# Side-chain substitutions in a minibinder against TATA-box-binding protein

The target was TATA-box-binding protein: MAAAKSKKVEKPEDSLKVQNIVATTSLEEEVSLSKLARTQPNTEYNPETFPGLVLRIKQPKSAVLVFSSGNLVCTGVKSIAQVREVIDQVIKQLKKIGVHVKIKPKINVQNIVASGSINLDLNLNTLSLELENTEYEPEQFPGLVYKLEDPTATFLLFSNGKLVCTGTKNKEQLEESMKQLNKNVRAALKRLKEKGGEASETPAKELTSEDVF

The starting minibinder was: GALEMLEKFMESLRNSGLSWEEKMMSVTLVVIYIAKNMGPSRKEKRRMLRAAMEFGKEALKKAEEEAGVEPDEEEDNMKLAIFLASLIPFLLNN

Folding the sequences together gives this model.
Amino acid sequence: MAAAKSKKVEKPEDSLKVQNIVATTSLEEEVSLSKLARTQPNTEYNPETFPGLVLRIKQPKSAVLVFSSGNLVCTGVKSIAQVREVIDQVIKQLKKIGVHVKIKPKINVQNIVASGSINLDLNLNTLSLELENTEYEPEQFPGLVYKLEDPTATFLLFSNGKLVCTGTKNKEQLEESMKQLNKNVRAALKRLKEKGGEASETPAKELTSEDVF
Amino acid sequence: GALEMLEKFMESLRNSGLSWEEKMMSVTLVVIYIAKNMGPSRKEKRRMLRAAMEFGKEALKKAEEEAGVEPDEEEDNMKLAIFLASLIPFLLNN
Repeated sequence: MAAAKSKKVEKPEDSLKVQNIVATTSLEEEVSLSKLARTQPNTEYNPETFPGLVLRIKQPKSAVLVFSSGNLVCTGVKSIAQVREVIDQVIKQLKKIGVHVKIKPKINVQNIVASGSINLDLNLNTLSLELENTEYEPEQFPGLVYKLEDPTATFLLFSNGKLVCTGTKNKEQLEESMKQLNKNVRAALKRLKEKGGEASETPAKELTSEDVF
Repeated sequence: GALEMLEKFMESLRNSGLSWEEKMMSVTLVVIYIAKNMGPSRKEKRRMLRAAMEFGKEALKKAEEEAGVEPDEEEDNMKLAIFLASLIPFLLNN
């Protein structure tokens, strides 16, 4: 039984679309979170529950976690330019409460999440047994989790060949990870086809999760 | 502990007026804080990921019901995947 049906394929990295970025920065200024919460309606601050202030920005649609130290965590945006726009808006709001940021904060990208496709139909159960570093629990989540080690990335693969890539911090890493994923999946499918095409006595019991341990 | 803080925070979101996307962004920020500042064990990190996944599923279903939108399994799975992918680097050791 084949693990996938072939589809026409453009280069797999060309299908990548950035869906979210997590970035951090430091303003190197202390911030009164209570004062920020009192003056800005787009904030949520409940220090009894959580010590940071959540600041919501409409355009680009995003959220920023603000700490009294001036450290920021930003998420919800889809480009580095948008991260800068969001940070600049936070700085403007802080100026209104007397906080004057004296530096141009350095953006540290912590995670780039991208969607894409390898344009193959996949048998995820068969593939999970052939690939190393996989987790597949379809009753909990229908995607196959695959950890790529070089470049470092984690993929969520679906049976229709769509995927989500995470754990990358720049475009080069993202693109190389996608290329390597495609190579590894296609190599695994070739090995599975060769096993199925040989007169093998590989029994139905091979590598099933039904063996109790 | 770490899981208790996350669960308490997610509880505060359940009946908020926030959209599904706003809830997921907020959970992502809190998970990052917990992962960087509270030193959760590997077991706690996996439990946090599971709890966030269940919250995300529940919140998505509720949002669709309130909007009168029919569920689309493939679209919902992709939305959940993107959310979970935002958490994975902070909760699953590479």

Every effect reported here was computed from a predicted structure of the interface; neither structures nor outcomes were measured.

## Helices 2 and 4 against the target's strands

The first step made the substitution M25K in binder helix 2, and predicted affinity turned out about the same. M25 had lain against target K61, S62, A63, T75 and G76, and lysine kept all of these but K61. Its long hydrocarbon stem could plausibly stand in for methionine. The starting design remained the template, the design on which the next substitution was made.

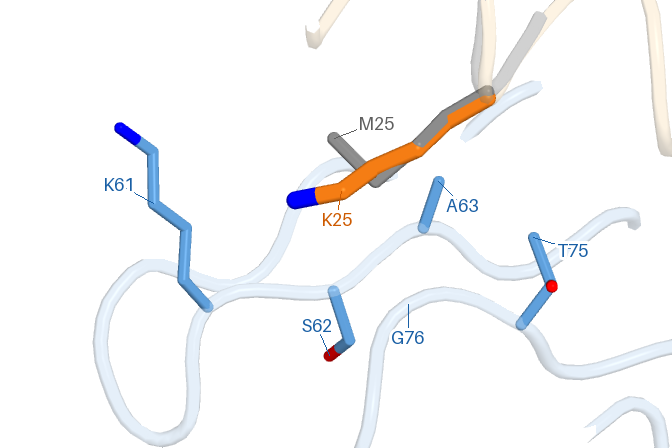
M25K beside target K61, S62, A63, T75 and G76, with the old side chain gray, the new one orange and target residues blue. In every panel, a dashed line is a polar contact in that particular model; only those that persist from model to model count as bonds in the text.

The E74K variant, altered in helix 4 and modelled with the target, was seemingly a weaker binder. E74 had formed a hydrogen bond to target N160 and a salt bridge with target K162, whereas lysine found no steady partner. Reversing the charge probably replaced attraction with repulsion, and the template kept E74.

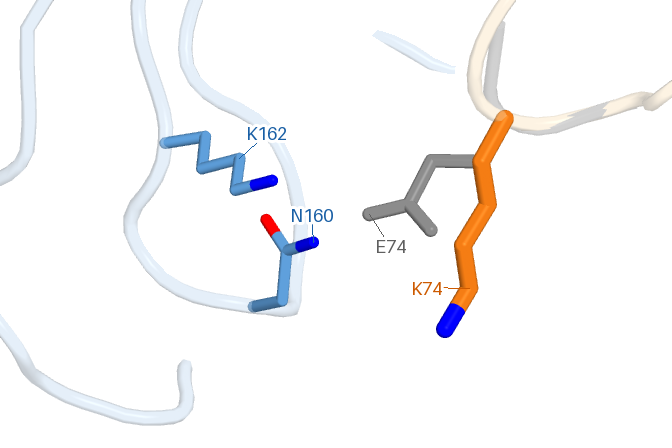
E74K with target N160 and K162.

Per the model, F90W in helix 4 probably left recognition of the target intact. Phenylalanine had touched target V22, Q110 and N111, while tryptophan met only Q110. The larger ring appeared tolerable but offered no advantage, so it was not kept.

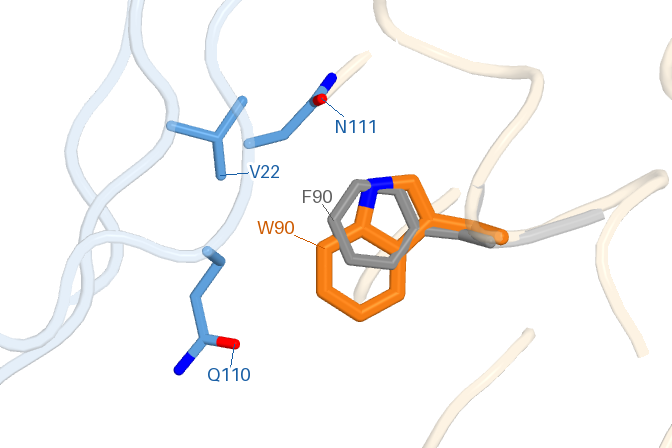
F90W with target V22, Q110 and N111.

Predicted affinity following A85V, also in helix 4, turned out far lower. Alanine had rested against target V113 and T166, with its backbone hydrogen-bonded to target N111 and T166. Valine additionally reached target L156 and V164 but lost the bond to N111. Its branched side chain may have crowded a spot where the helix lay close to the strands, so added contacts need not have meant a better fit. It was discarded.

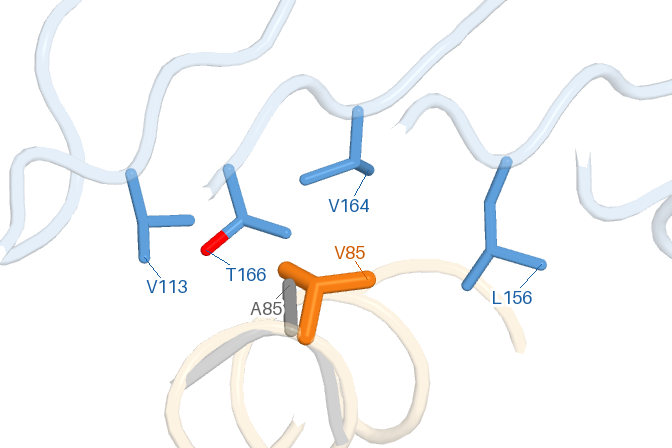
A85V with target V113, L156, V164 and T166.

## Positive side chains on helices 3 and 2

Modelled in the complex, the helix 3 variant R50T seemed no different as a binder. Arginine had donated a hydrogen bond to target Q140, and the shorter threonine made no lasting contact. That bond was apparently worth little, as often happens when water can satisfy the same groups. The template was unchanged.

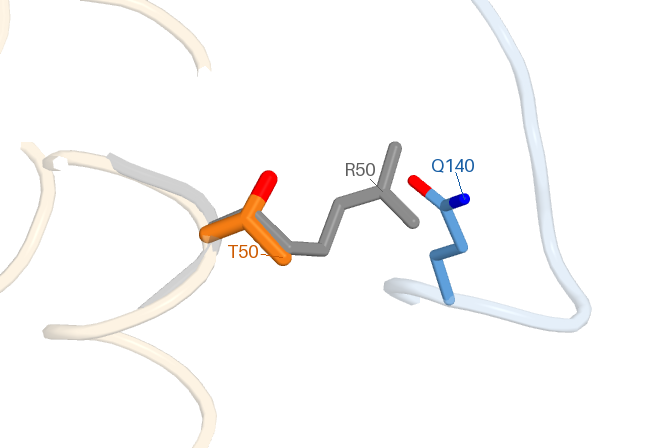
R50T with target Q140.

According to the model, K36Y in helix 2 probably impaired recognition severely. Lysine had only grazed target T24 and Q110, and tyrosine grazed Q110 alone. Losing a positive charge or adding a rigid ring may have mattered, but these faint contacts did not explain so large an effect. K36 stayed.

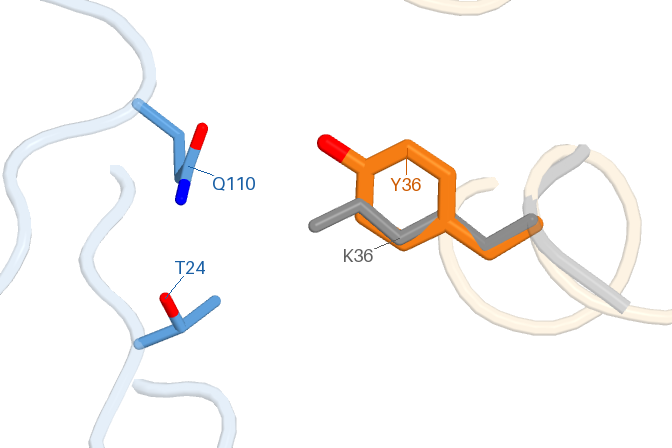
K36Y with target T24 and Q110.

## Around target T166 and Q140

Computed affinity after A85G in helix 4 came out higher. Glycine gave up alanine's packing against target V113 and T166 but preserved both backbone hydrogen bonds, to target N111 and T166. Taken with the valine result, this suggested that a close backbone approach mattered more here than side-chain packing. Binder L49 and M53 also picked up contacts with target F213. The A85G variant became the template.

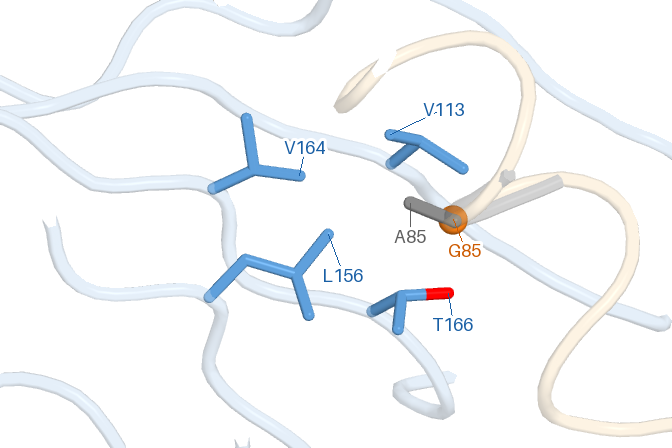
A85G with target V113, L156, V164 and T166.

The R50Q variant of this new template appeared to bind about equally well in the model. Here R50 had merely brushed target Q140 and F213, and glutamine held on to neither. Binder L49, M53 and L84 also parted from target F213 without evident cost, which argued against those contacts being important. R50 was retained.

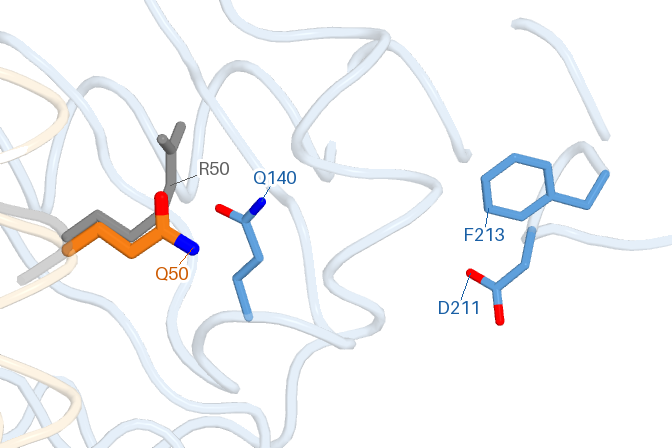
R50Q with target Q140, D211 and F213.

The model indicated that G85H probably did great harm to recognition. Histidine kept glycine's two backbone hydrogen bonds and pressed against target L156, V164 and T166. Elsewhere, however, binder R46 lost its salt bridge with target E135, and binder A81 left target F158. Making room for the ring may have shifted the binder, consistent with a need for minimal bulk at this position. The template kept glycine.

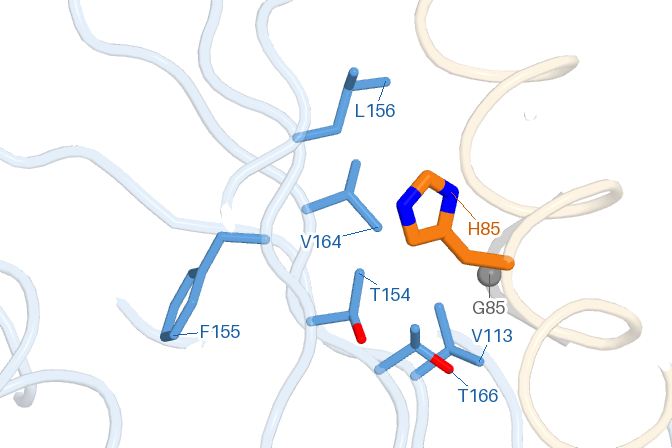
G85H with target V113, T154, F155, L156, V164 and T166.

## Helix 2 near target R56, V73 and T75

Predicted affinity following S26D in helix 2 turned out far higher. Serine's hydrogen bond to target R56 gave way to a salt bridge with the same arginine. Aspartate is short and negatively charged, so it could offer R56 a complementary charge from nearly the same place. That attraction apparently outweighed both the nearby negative charge of target E44 and the loss of a backbone hydrogen bond from binder E22 to R56. S26D joined A85G in the template.

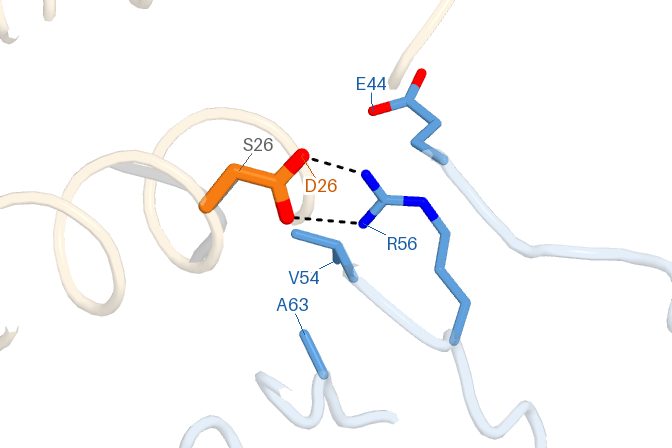
S26D with target E44, V54, R56 and A63.

The T28R variant, changed in the same helix, looked a much weaker binder when modelled. Both threonine and arginine lay against target T75, so the local contacts gave no clear explanation. In helix 4, binder E74 lost its salt bridge with target K162 and binder S86 its backbone bond to target N111, hinting that the long, charged side chain disturbed the wider fit. It was not carried forward.

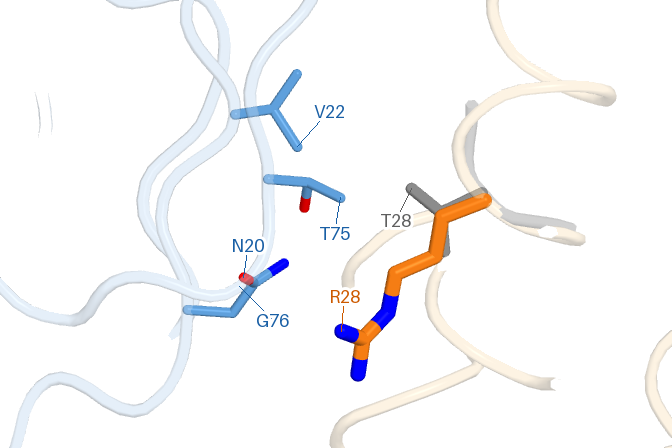
T28R with target N20, V22, T75 and G76.

The next step paired I32T in helix 2 with L80I in helix 4, and per the model it probably enhanced recognition. I32 had touched target V22 and V73, while the smaller, more polar threonine kept only V73. L80 had scarcely reached target F141, whereas isoleucine settled against its ring. Binder L29 also gained target C74, and binder R50 packed against target Q140. A snugger hydrophobic fit was a plausible cause, but neither substitution was tried alone, so neither could take the credit. Both entered the template.

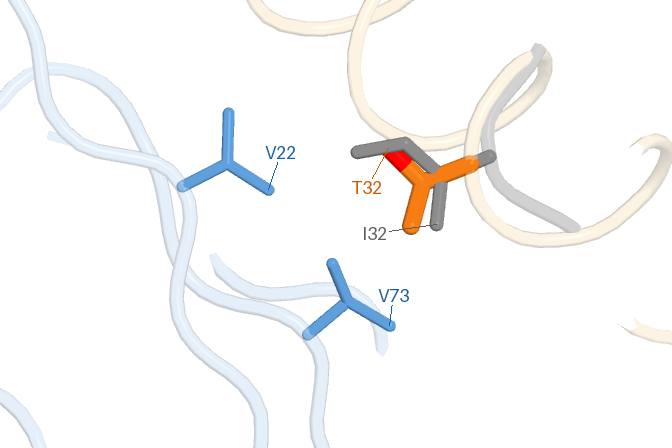
I32T with target V22 and V73.

Computed affinity after L29Y with T32V, both in helix 2, was lower. Leucine had nestled among target A63, V64, L65, V73, C74 and T75. Tyrosine kept only L65 of these and met target F50 and V54 instead, while binder M5 lost its hold on F50. Valine at position 32 touched target V73, as threonine had. The contacts suggested that the ring was too large for leucine's site, although the paired step could not establish this. Neither substitution was kept.

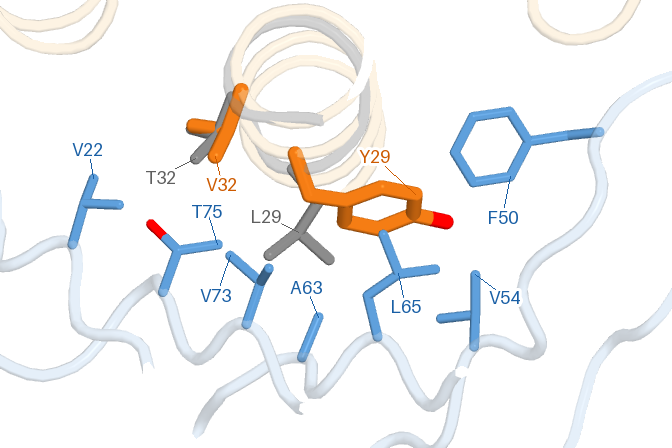
L29Y and T32V with target V22, F50, V54, A63, L65, V73 and T75.

## On and off the binding face of helix 2

A variant carrying W20F in helix 2 and E64N in helix 3 was, as modelled, seemingly no stronger or weaker. Neither position engaged the target steadily before or after, which probably explained why a smaller ring and a lost charge mattered so little. The template stayed as it was.

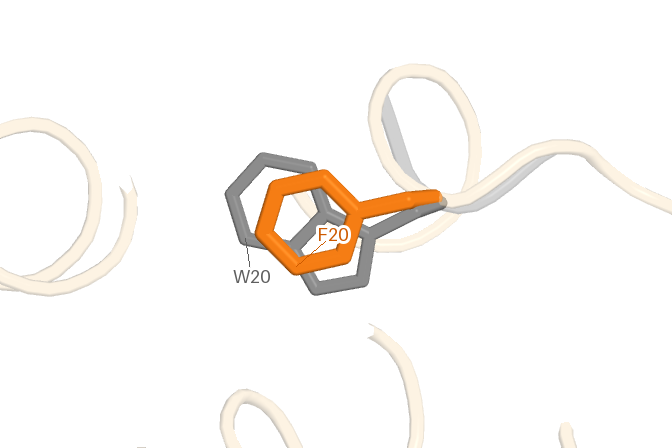
W20F, with no target residue near enough to be drawn.

By the model's account, M25A with L29I probably impaired recognition. Isoleucine preserved all of leucine's partners and added target V54. Alanine, by contrast, only skimmed target A63 and T75, where methionine had spread across K61, S62, A63, T75 and G76. Since the long lysine had been tolerated, lost reach at position 25 was a reasonable suspect, though a cost from isoleucine's branching could not be excluded. Both were dropped.

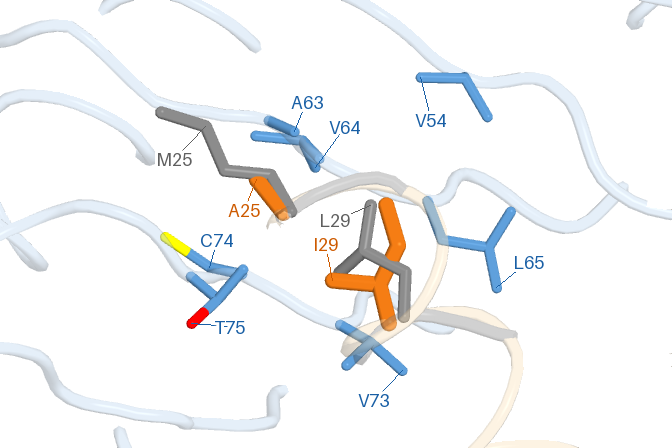
L29I and M25A with target V54, A63, V64, L65, V73, C74 and T75.

## Helix 4 near target F141 and F158

Predicted affinity following N77D in helix 4 was essentially unchanged. Aspartate has nearly the shape of asparagine and rested against the same target residues, P142 and F158. Unlike D26, it had no positive partner among its contacts, which may be why the charge brought no benefit. The template kept N77.

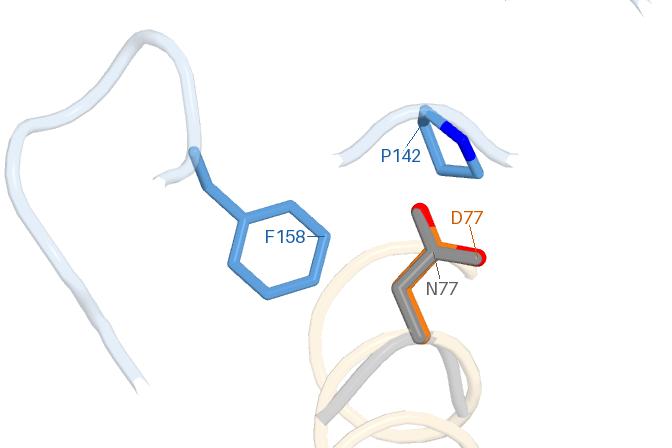
N77D with target P142 and F158.

The A81I variant, changed one helical turn further along, seemed a far weaker binder in the modelled complex. Alanine had fitted against target L156, F158 and V164, and isoleucine exchanged F158 for F141. Binder N77 also lost target F158, and binder K57 lost its hydrogen bond to the backbone of target Q140. As at position 85, extra bulk probably forced the surrounding interface to rearrange. A81 was retained.

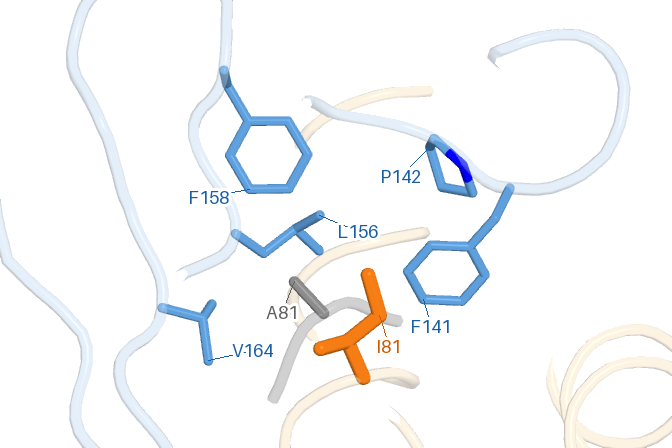
A81I with target F141, P142, L156, F158 and V164.

## The whole interface

The best design carried S26D, I32T, L80I and A85G, and was predicted to bind far better than the start, with a confidently modelled interface.

Its sequence was: GALEMLEKFMESLRNSGLSWEEKMMDVTLVVTYIAKNMGPSRKEKRRMLRAAMEFGKEALKKAEEEAGVEPDEEEDNMKIAIFLGSLIPFLLNN

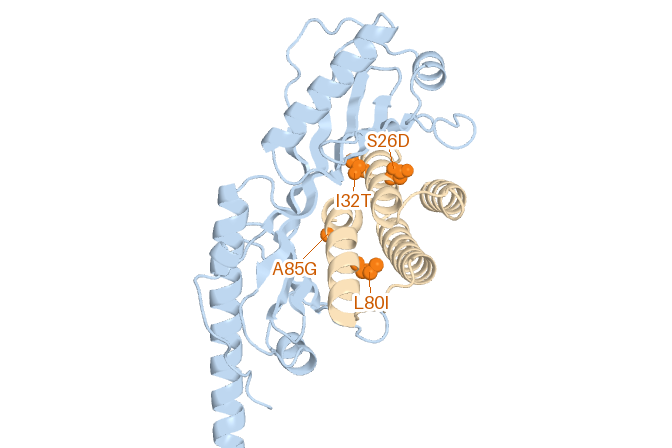
The final complex, with the target pale blue, the binder pale orange and side chains that differ from the start as orange spheres.

Along binder helix 2, the predictions favored a negative charge at position 26 to pair with target R56, next to hydrophobic packing on the strands. A long side chain at 25 and leucine at 29 appeared to suit that surface, although the evidence came partly from paired substitutions. Binder Y33 lay against target F50, P51 and F67 but was never varied.

Along helix 4, they favored very small residues where the helix met the strands: alanine at 81, and glycine at 85 with its backbone bonded to target N111 and T166. Glutamate was preferred to lysine at 74, near target N160 and K162. Isoleucine at 80, against target F141, was favored together with threonine at 32, against target V73. Binder positions 20, 50, 64, 77 and 90 tolerated the substitutions tried but gained nothing from them.

Above all, the predictions argued against bulk at binder positions 81 and 85, arginine at 28 and tyrosine at 36. On this target, they rewarded a well-placed charge and room for helix 4 to lie close more than the extra contacts of larger side chains.